Mutating a minibinder against a DUF3833 family protein

The target is a DUF3833 family protein from Rhizobiaceae: MKIASTALFAASLAASLLSVSSGAFAQSASGMRETVMERFFRGQTTAEGTFRAINGTRRELDIALRGTVTKTGLTLREDIRYNDGQKERKTWHFVRTGPATYSGTREDVIGGTTVRVDGNVVRFNYLVDLDPGPKQDVYRFFDTLTFSRDGKTMSNTAVVWKTILPVARVKIDFRK

Starting binder: MTKEEKLEKLFKELLREKLGMDEEEIDNSIAYAREKDAKIFAEIAKELKIYIANANEESKEILKKYYERLIEIQ

The two are predicted to dock like this:
């Protein structure tokens, strides 16, 4: 319960490697325009948010983020603190696969995700294993990131599913 | 009303009332649910029953009503 609750609340962002994108084509993307994700997450950002579950559980969290933009994409470290004092660190690795797409991975994400950028809106979904070990506790997260026009704020909503049952909603407000 | 329409209505109600989602969030979630086959929808009742067991008393009463409606649709 406690580990699953903590990881569930922390999940926002990312994803896995598509099988074998050619390294040459990833590099042939030199000159690709920086996406809204790279522009926003480069450097330090902060966030705060709430979690609501269908069982009545509600928690608050804050996040300190550090993003490093590289030739291949974006690495995003999240330091998460919950209102009960619990803490987590998770690191997203986003690799550019096109002008508006990434392949992303994270420590607790199974397989990974394809991230799609559409103007100021970014969407992706992924499976999270909240209790690693022989007995898995897997949830699917559907994330939507909406970046402000001035580039200083972003709103992330996530809906969390256990199989096909929506069980929780996360809303996190980011500021640069 | 078809079985699919009844399920969609139930999901929208759950998402709006218990999770506080806006209509865009609801529409996106329903679109995902509609992509799943009938076997996946048949598993919803099992999962909801597990979550009812761990709910606070107020949520338990509400979720039991959703469970009963879901069973009637199946």
């Amino acid at each position: 319960m406690k580990i699953a609750s903590t990881a569930l609340f922390a999940a926002s962002l990312a994803a896995s490697l598509l099988s074998v994108s050619s390294g040459a084509f990833a590099q042939s993307a030199s000159g690709m325009r920086e996406t809204v994700m790279e522009r926003f997450f480069r450097g330090q950002t902060t966030a705060e948010g709430t979690f609501r579950a269908i069982n009545g559980t509600r928690r608050e969290l804050d996040i300190a983020l550090r993003g490093t933009v590289t030739k291949t994409g974006l690495t995003l470290r999240e330091d998460i603190r919950y209102n009960d004092g619990q803490k987590e660190r998770k690191t997203w690795h986003f690799v550019r696969t096109g002008p508006a797409t990434y392949s992303g991975t994270r420590e607790d994400v199974i397989g990974g995700t394809t991230v799609r950028v559409d103007g100021n809106v970014v969407r992706f979904n992924y499976l999270v294993d909240l209790d690693p070990g022989p007995k898995q506790d897997v949830y699917r997260f559907f994330d939507t990131l909406t970046f402000s026009r001035d580039g200083k704020t972003m709103s992330n909503t996530a809906v969390v599913w256990k199989t096909i049952l929506p069980v929780a909603r996360v809303k996190i407000d980011f500021r640069k | 009303m078809t079985k699919e329409e009844k399920l969609e209505k139930l999901f929208k109600e759950l998402l709006r009332e218990k999770l506080g989602m806006d209509e865009e969030e609801i529409d996106n979630s329903i679109a995902y649910a509609r992509e799943k086959d009938a076997k996946i929808f048949a598993e919803i009742a099992k999962e909801l029953k597990i979550y009812i067991a761990n709910a606070n008393e107020e949520s338990k009463e509400i979720l039991k009503k959703y469970y009963e409606r879901l069973i009637e649709i199946q």

All structures and mutation effects described here come from computational prediction, and none is measured.

Trial 1 makes F11V, L15D and M21W in the starting binder, our first baseline, and is predicted to be strongly deleterious. Originally, F11 grazes target I164, L15 rests on target P166, and loop residue M21 lies against target V159 and R169. The mutant cannot be placed reliably. Putting a charge against proline is a plausible cause, though the three effects cannot be separated.

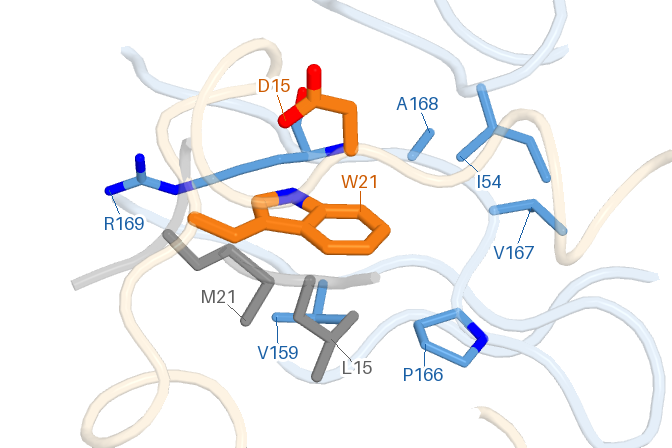
M21W and L15D near target V159, P166 and R169, with old side chains gray, new ones orange and target residues blue. Each close-up shows one of several predicted models, with close polar atoms joined by dashes; some don't hold up in repeat predictions, and the text doesn't count them.

Trial 2 combines L15F, I44Y and N54D, which are predicted to be strongly beneficial and form the new baseline. F15 in helix 1 keeps target P166, Y44 in helix 3 keeps target I164, and both now reach target L165, suggesting that rings cover this hydrophobic loop better. Where binder N54 only brushes target N55, D54 hydrogen-bonds to it and also meets target K2.

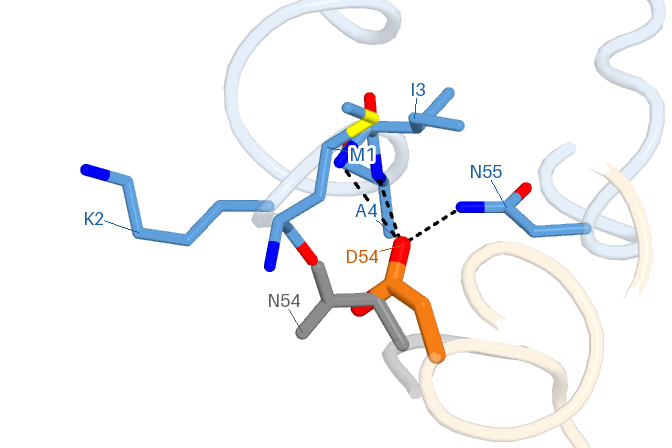
N54D beside target K2 and N55.

Trial 3, A33Y in helix 2, is predicted to be strongly deleterious. The tyrosine keeps alanine's contact with target W161, adding target P166 and a hydrogen bond to the target I164 backbone. However, binder N56 loses its bond to target G56, so the bulky ring may nudge the binder out of position. Alanine stays.

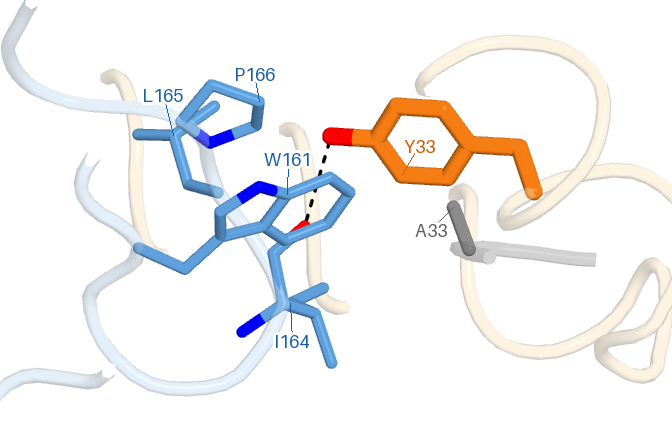
A33Y with target W161, I164 and P166.

In trial 4, E17G, D54E and S59D are together predicted to be strongly deleterious, and are dropped. Binder positions 17, 54 and 59 lose their hydrogen bonds to target R52, N55 and G56 respectively, and binder N56 loses its bonds to the target backbone. This polar network probably depends on exact geometry, and glycine may also loosen helix 1.

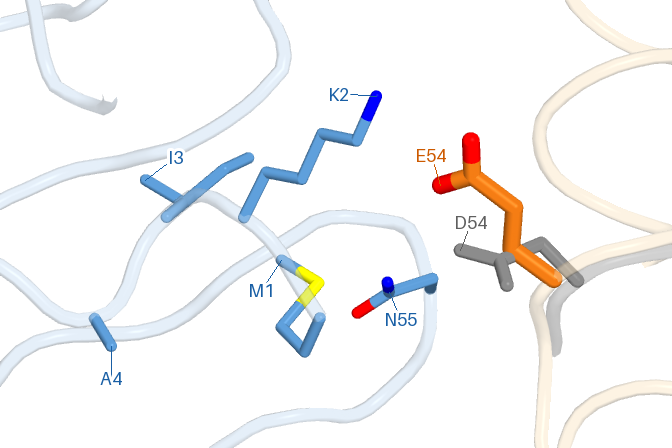
D54E beside target K2 and N55.

Trial 5 makes E43G in helix 3, which is predicted to be beneficial and joins the baseline. The glutamate lies against target I164, whereas glycine hardly reaches it. No new contact explains the gain, but removing a charge from a hydrophobic surface may help.

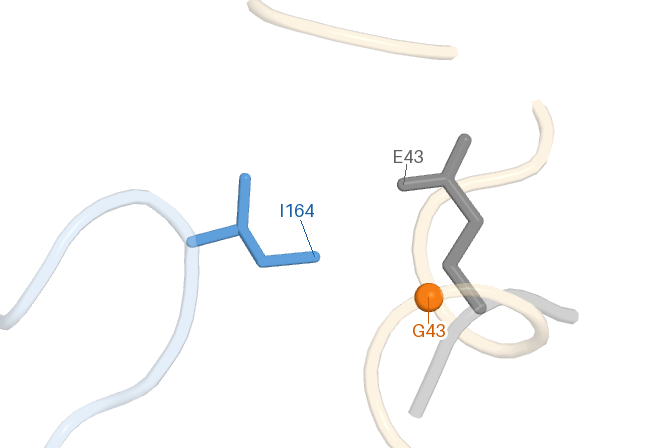
E43G next to target I164.

For trial 6, F15W with L63A, the predicted effect is strongly deleterious. W15 hydrogen-bonds to the target P166 backbone but gives up target L165, while binder L19 comes off P166. In helix 4, A63 loses leucine's light touch on target I54. The indole may be too large here, although L63A could share the blame. Neither is kept.

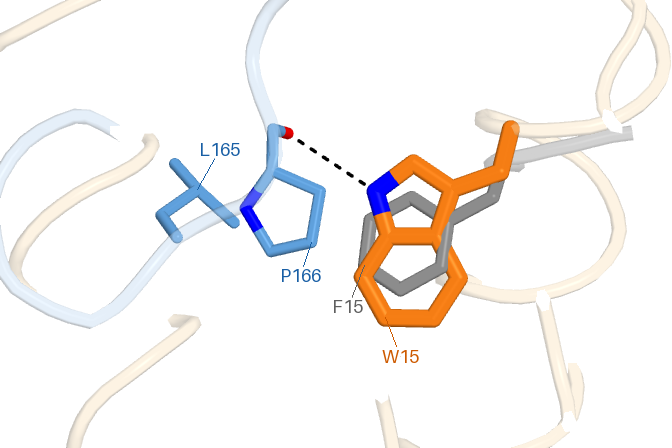
F15W with target L165 and P166.

Trial 7 pairs Y32R with I50E and is predicted to be beneficial, so both enter the baseline. In helix 2, R32 lies against target F142 and W161 just as tyrosine does, and arginine's cation generally suits aromatic faces. E50 in helix 3 grazes target M1, where isoleucine has no lasting contact. Binder E47 also gains a hydrogen bond to the target T163 backbone, and binder M21 reaches target P166. Either mutation could be responsible.

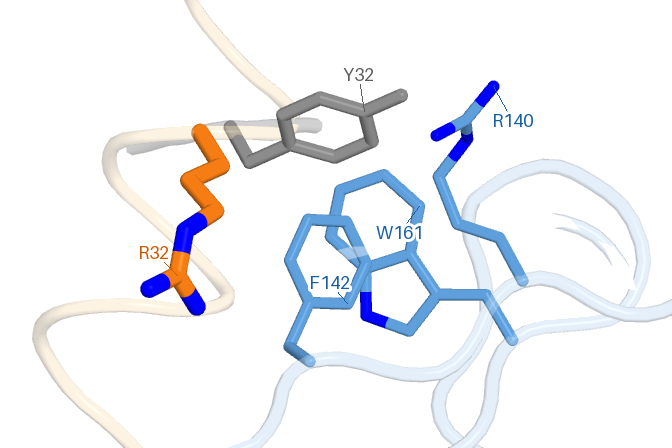
Y32R near target R140, F142 and W161.

Trial 8 brings L19F, Y44I and N56D, a set predicted to be deleterious and not carried forward. In helix 1, F19 trades target P166 and V167 for R52 and R169. I44 holds only target I164, losing L165 and P166, while D56 preserves the backbone bond to target N55. Thinner coverage of the hydrophobic loop is a likely cost.

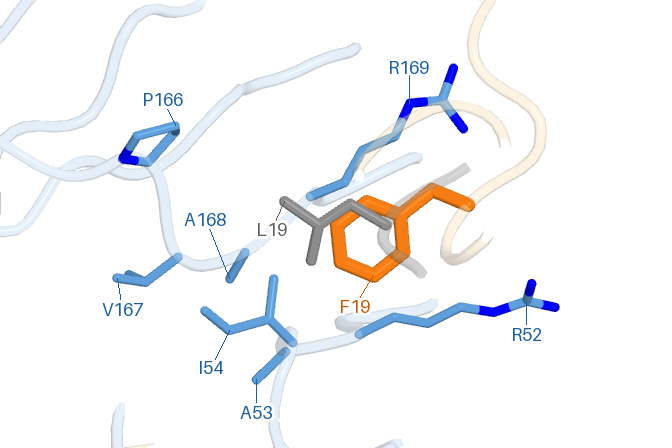
L19F among target R52, I54, P166 and R169.

Trial 9 tests Y44I alone, and it is predicted to be strongly deleterious. Position 44 again loses target L165 and P166, while binder F15 lets go of target L165 and binder E47 of target T163. The tyrosine, which stays, appears to span the loop and support its neighbors. Since trial 8 fares less badly, its other mutations may partly compensate.

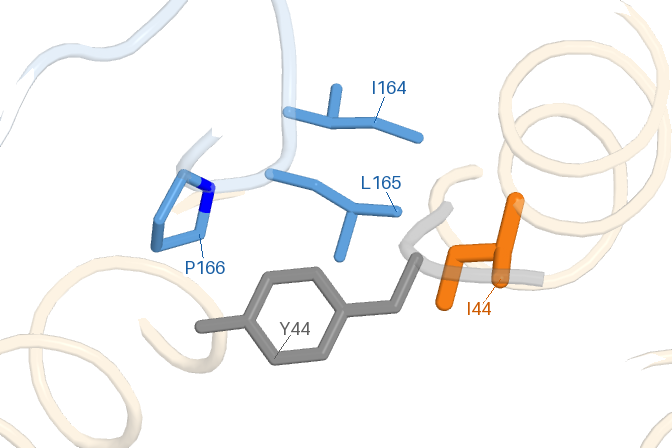
Y44I against target I164, L165 and P166.

Trial 10 is A55S, in the loop after helix 3, and is predicted to be strongly deleterious. Both side chains sit against target N55, so the local contact does not explain the result. Farther away, binder Y44 loses target P166 and binder E25 loses its bond to target T157. The baseline keeps alanine.

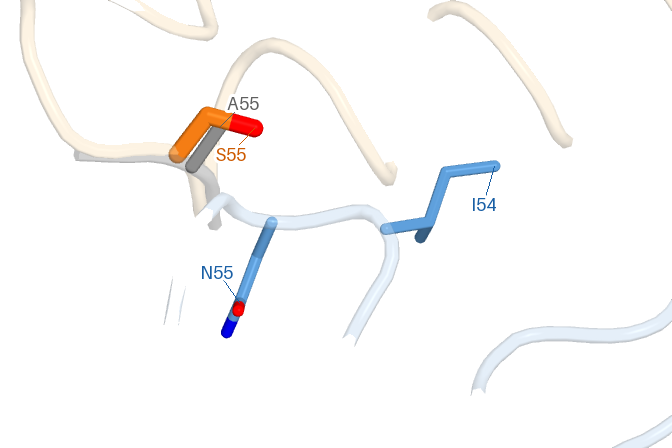
A55S beside target I54 and N55.

L14V and K18M, the helix 1 mutations of trial 11, are predicted to be deleterious and are discarded. V14 engages target I54 more fully than leucine does. M18 still touches I54, but its backbone hydrogen bond moves from target R52 to R58. Binder M21 and Y44 both lose target P166, suggesting that a closer fit on one side costs contact on the other.

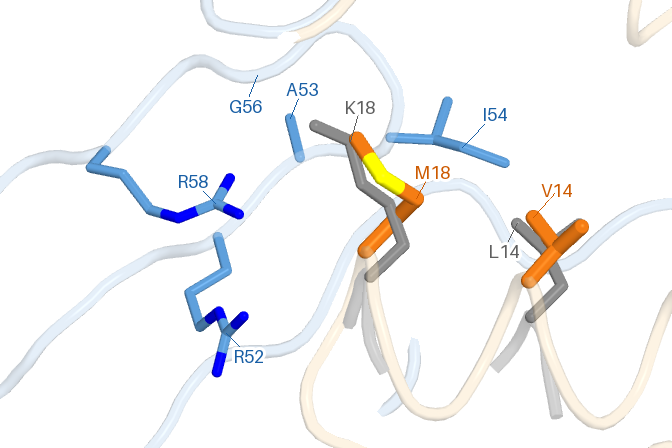
K18M and L14V near target R52, I54 and R58.

Trial 12, M21L, is predicted to be deleterious. Leucine retains target V159 and R169 but misses P166, and binder G20 loses its backbone bond to R169. Methionine stays, its longer, unbranched chain probably fitting this space better.

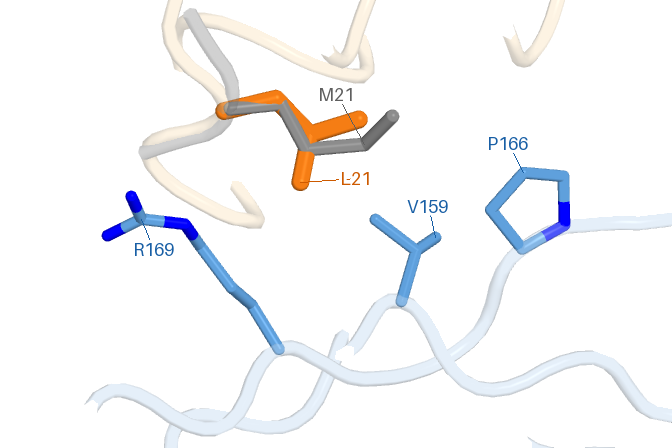
M21L with target V159, P166 and R169.

Trial 13 changes helix 3 with E47D, E50Q and Y51I, and the predicted result is strongly deleterious. In the baseline, E47 hydrogen-bonds to the backbone of target T163, I164 and L165, and Y51 contacts target I3, I54, K162 and V167. None of the three replacements holds a lasting contact, and the binder shifts. Aspartate and isoleucine are probably too short, and the set is dropped.

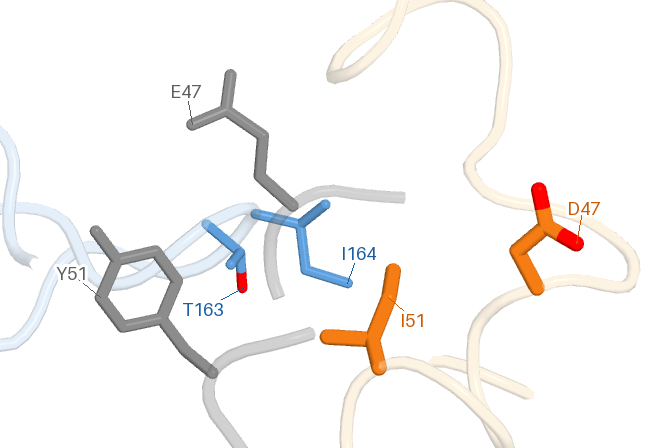
Y51I and E47D near target T163 and I164, with the old binder laid onto the new pose.

In trial 14, L19Y is predicted to be strongly deleterious. Leucine nestles among target A53, I54, P166, V167 and A168. Tyrosine loses A53 and adds hydrogen bonds along target P166 to R169, while binder E17 and K18 lose their backbone bonds to target R52. Accommodating the ring and its hydroxyl may displace helix 1. Leucine is retained.

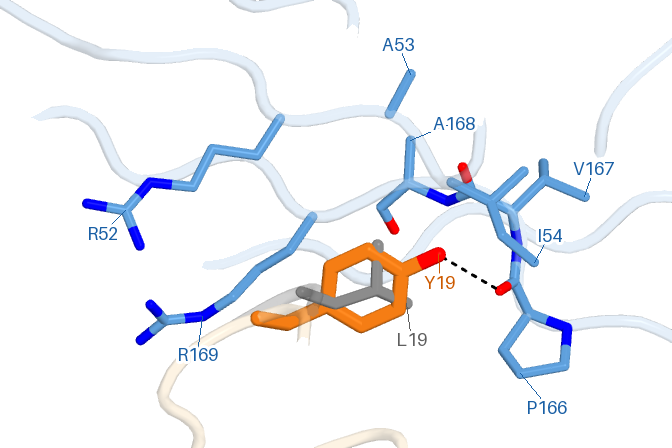
L19Y among target R52, A53 and P166 to R169.

Trial 15 combines E47L, Y51F and N56Y, which are predicted to be strongly deleterious and leave the baseline unchanged. L47 still touches target L165, but its side chain cannot hydrogen-bond to the loop. F51 trades target I3 and K162 for L165, and Y56 loses the backbone pairing with target N55. Lost polar anchoring is a reasonable explanation, though no single mutation is isolated.

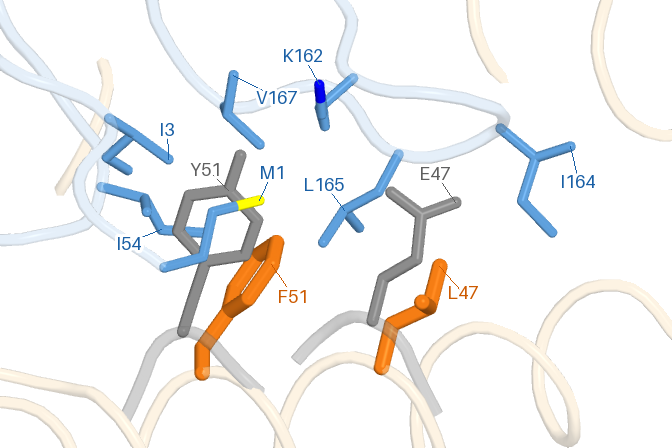
Y51F and E47L near target I3, K162, L165 and V167.

The best design is the trial 7 baseline, carrying L15F, Y32R, E43G, I44Y, I50E and N54D. It is predicted to be far better than the start, with a confidently modelled interface.

Final binder: MTKEEKLEKLFKELFREKLGMDEEEIDNSIARAREKDAKIFAGYAKELKEYIADANEESKEILKKYYERLIEIQ

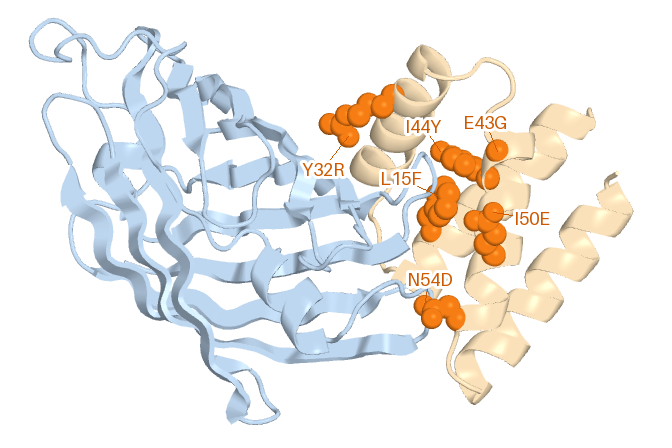
The final complex, with the target pale blue, the binder pale orange and side chains that differ from the start as orange spheres.

Overall, the predictions favor a binder that covers target I164 to V167 and I54 with well-fitted hydrophobic side chains. Single mutations support tyrosine at binder position 44, leucine at 19 and methionine at 21. The case for binder F15 and Y51, and for R32 against target F142 and W161, rests on combined mutations.

Around that core, the predictions favor polar groups with suitable reach: binder E47 to the target T163 to L165 backbone, binder D54 and N56 to target N55, and binder E24 and E25 in salt bridges with target R123 and R169. They prefer alanine at binder positions 33 and 55, and glycine over glutamate at 43. They disfavor shortening the side chains that grip the target loop, and adding large rings whose new hydrogen bonds come at the expense of existing contacts.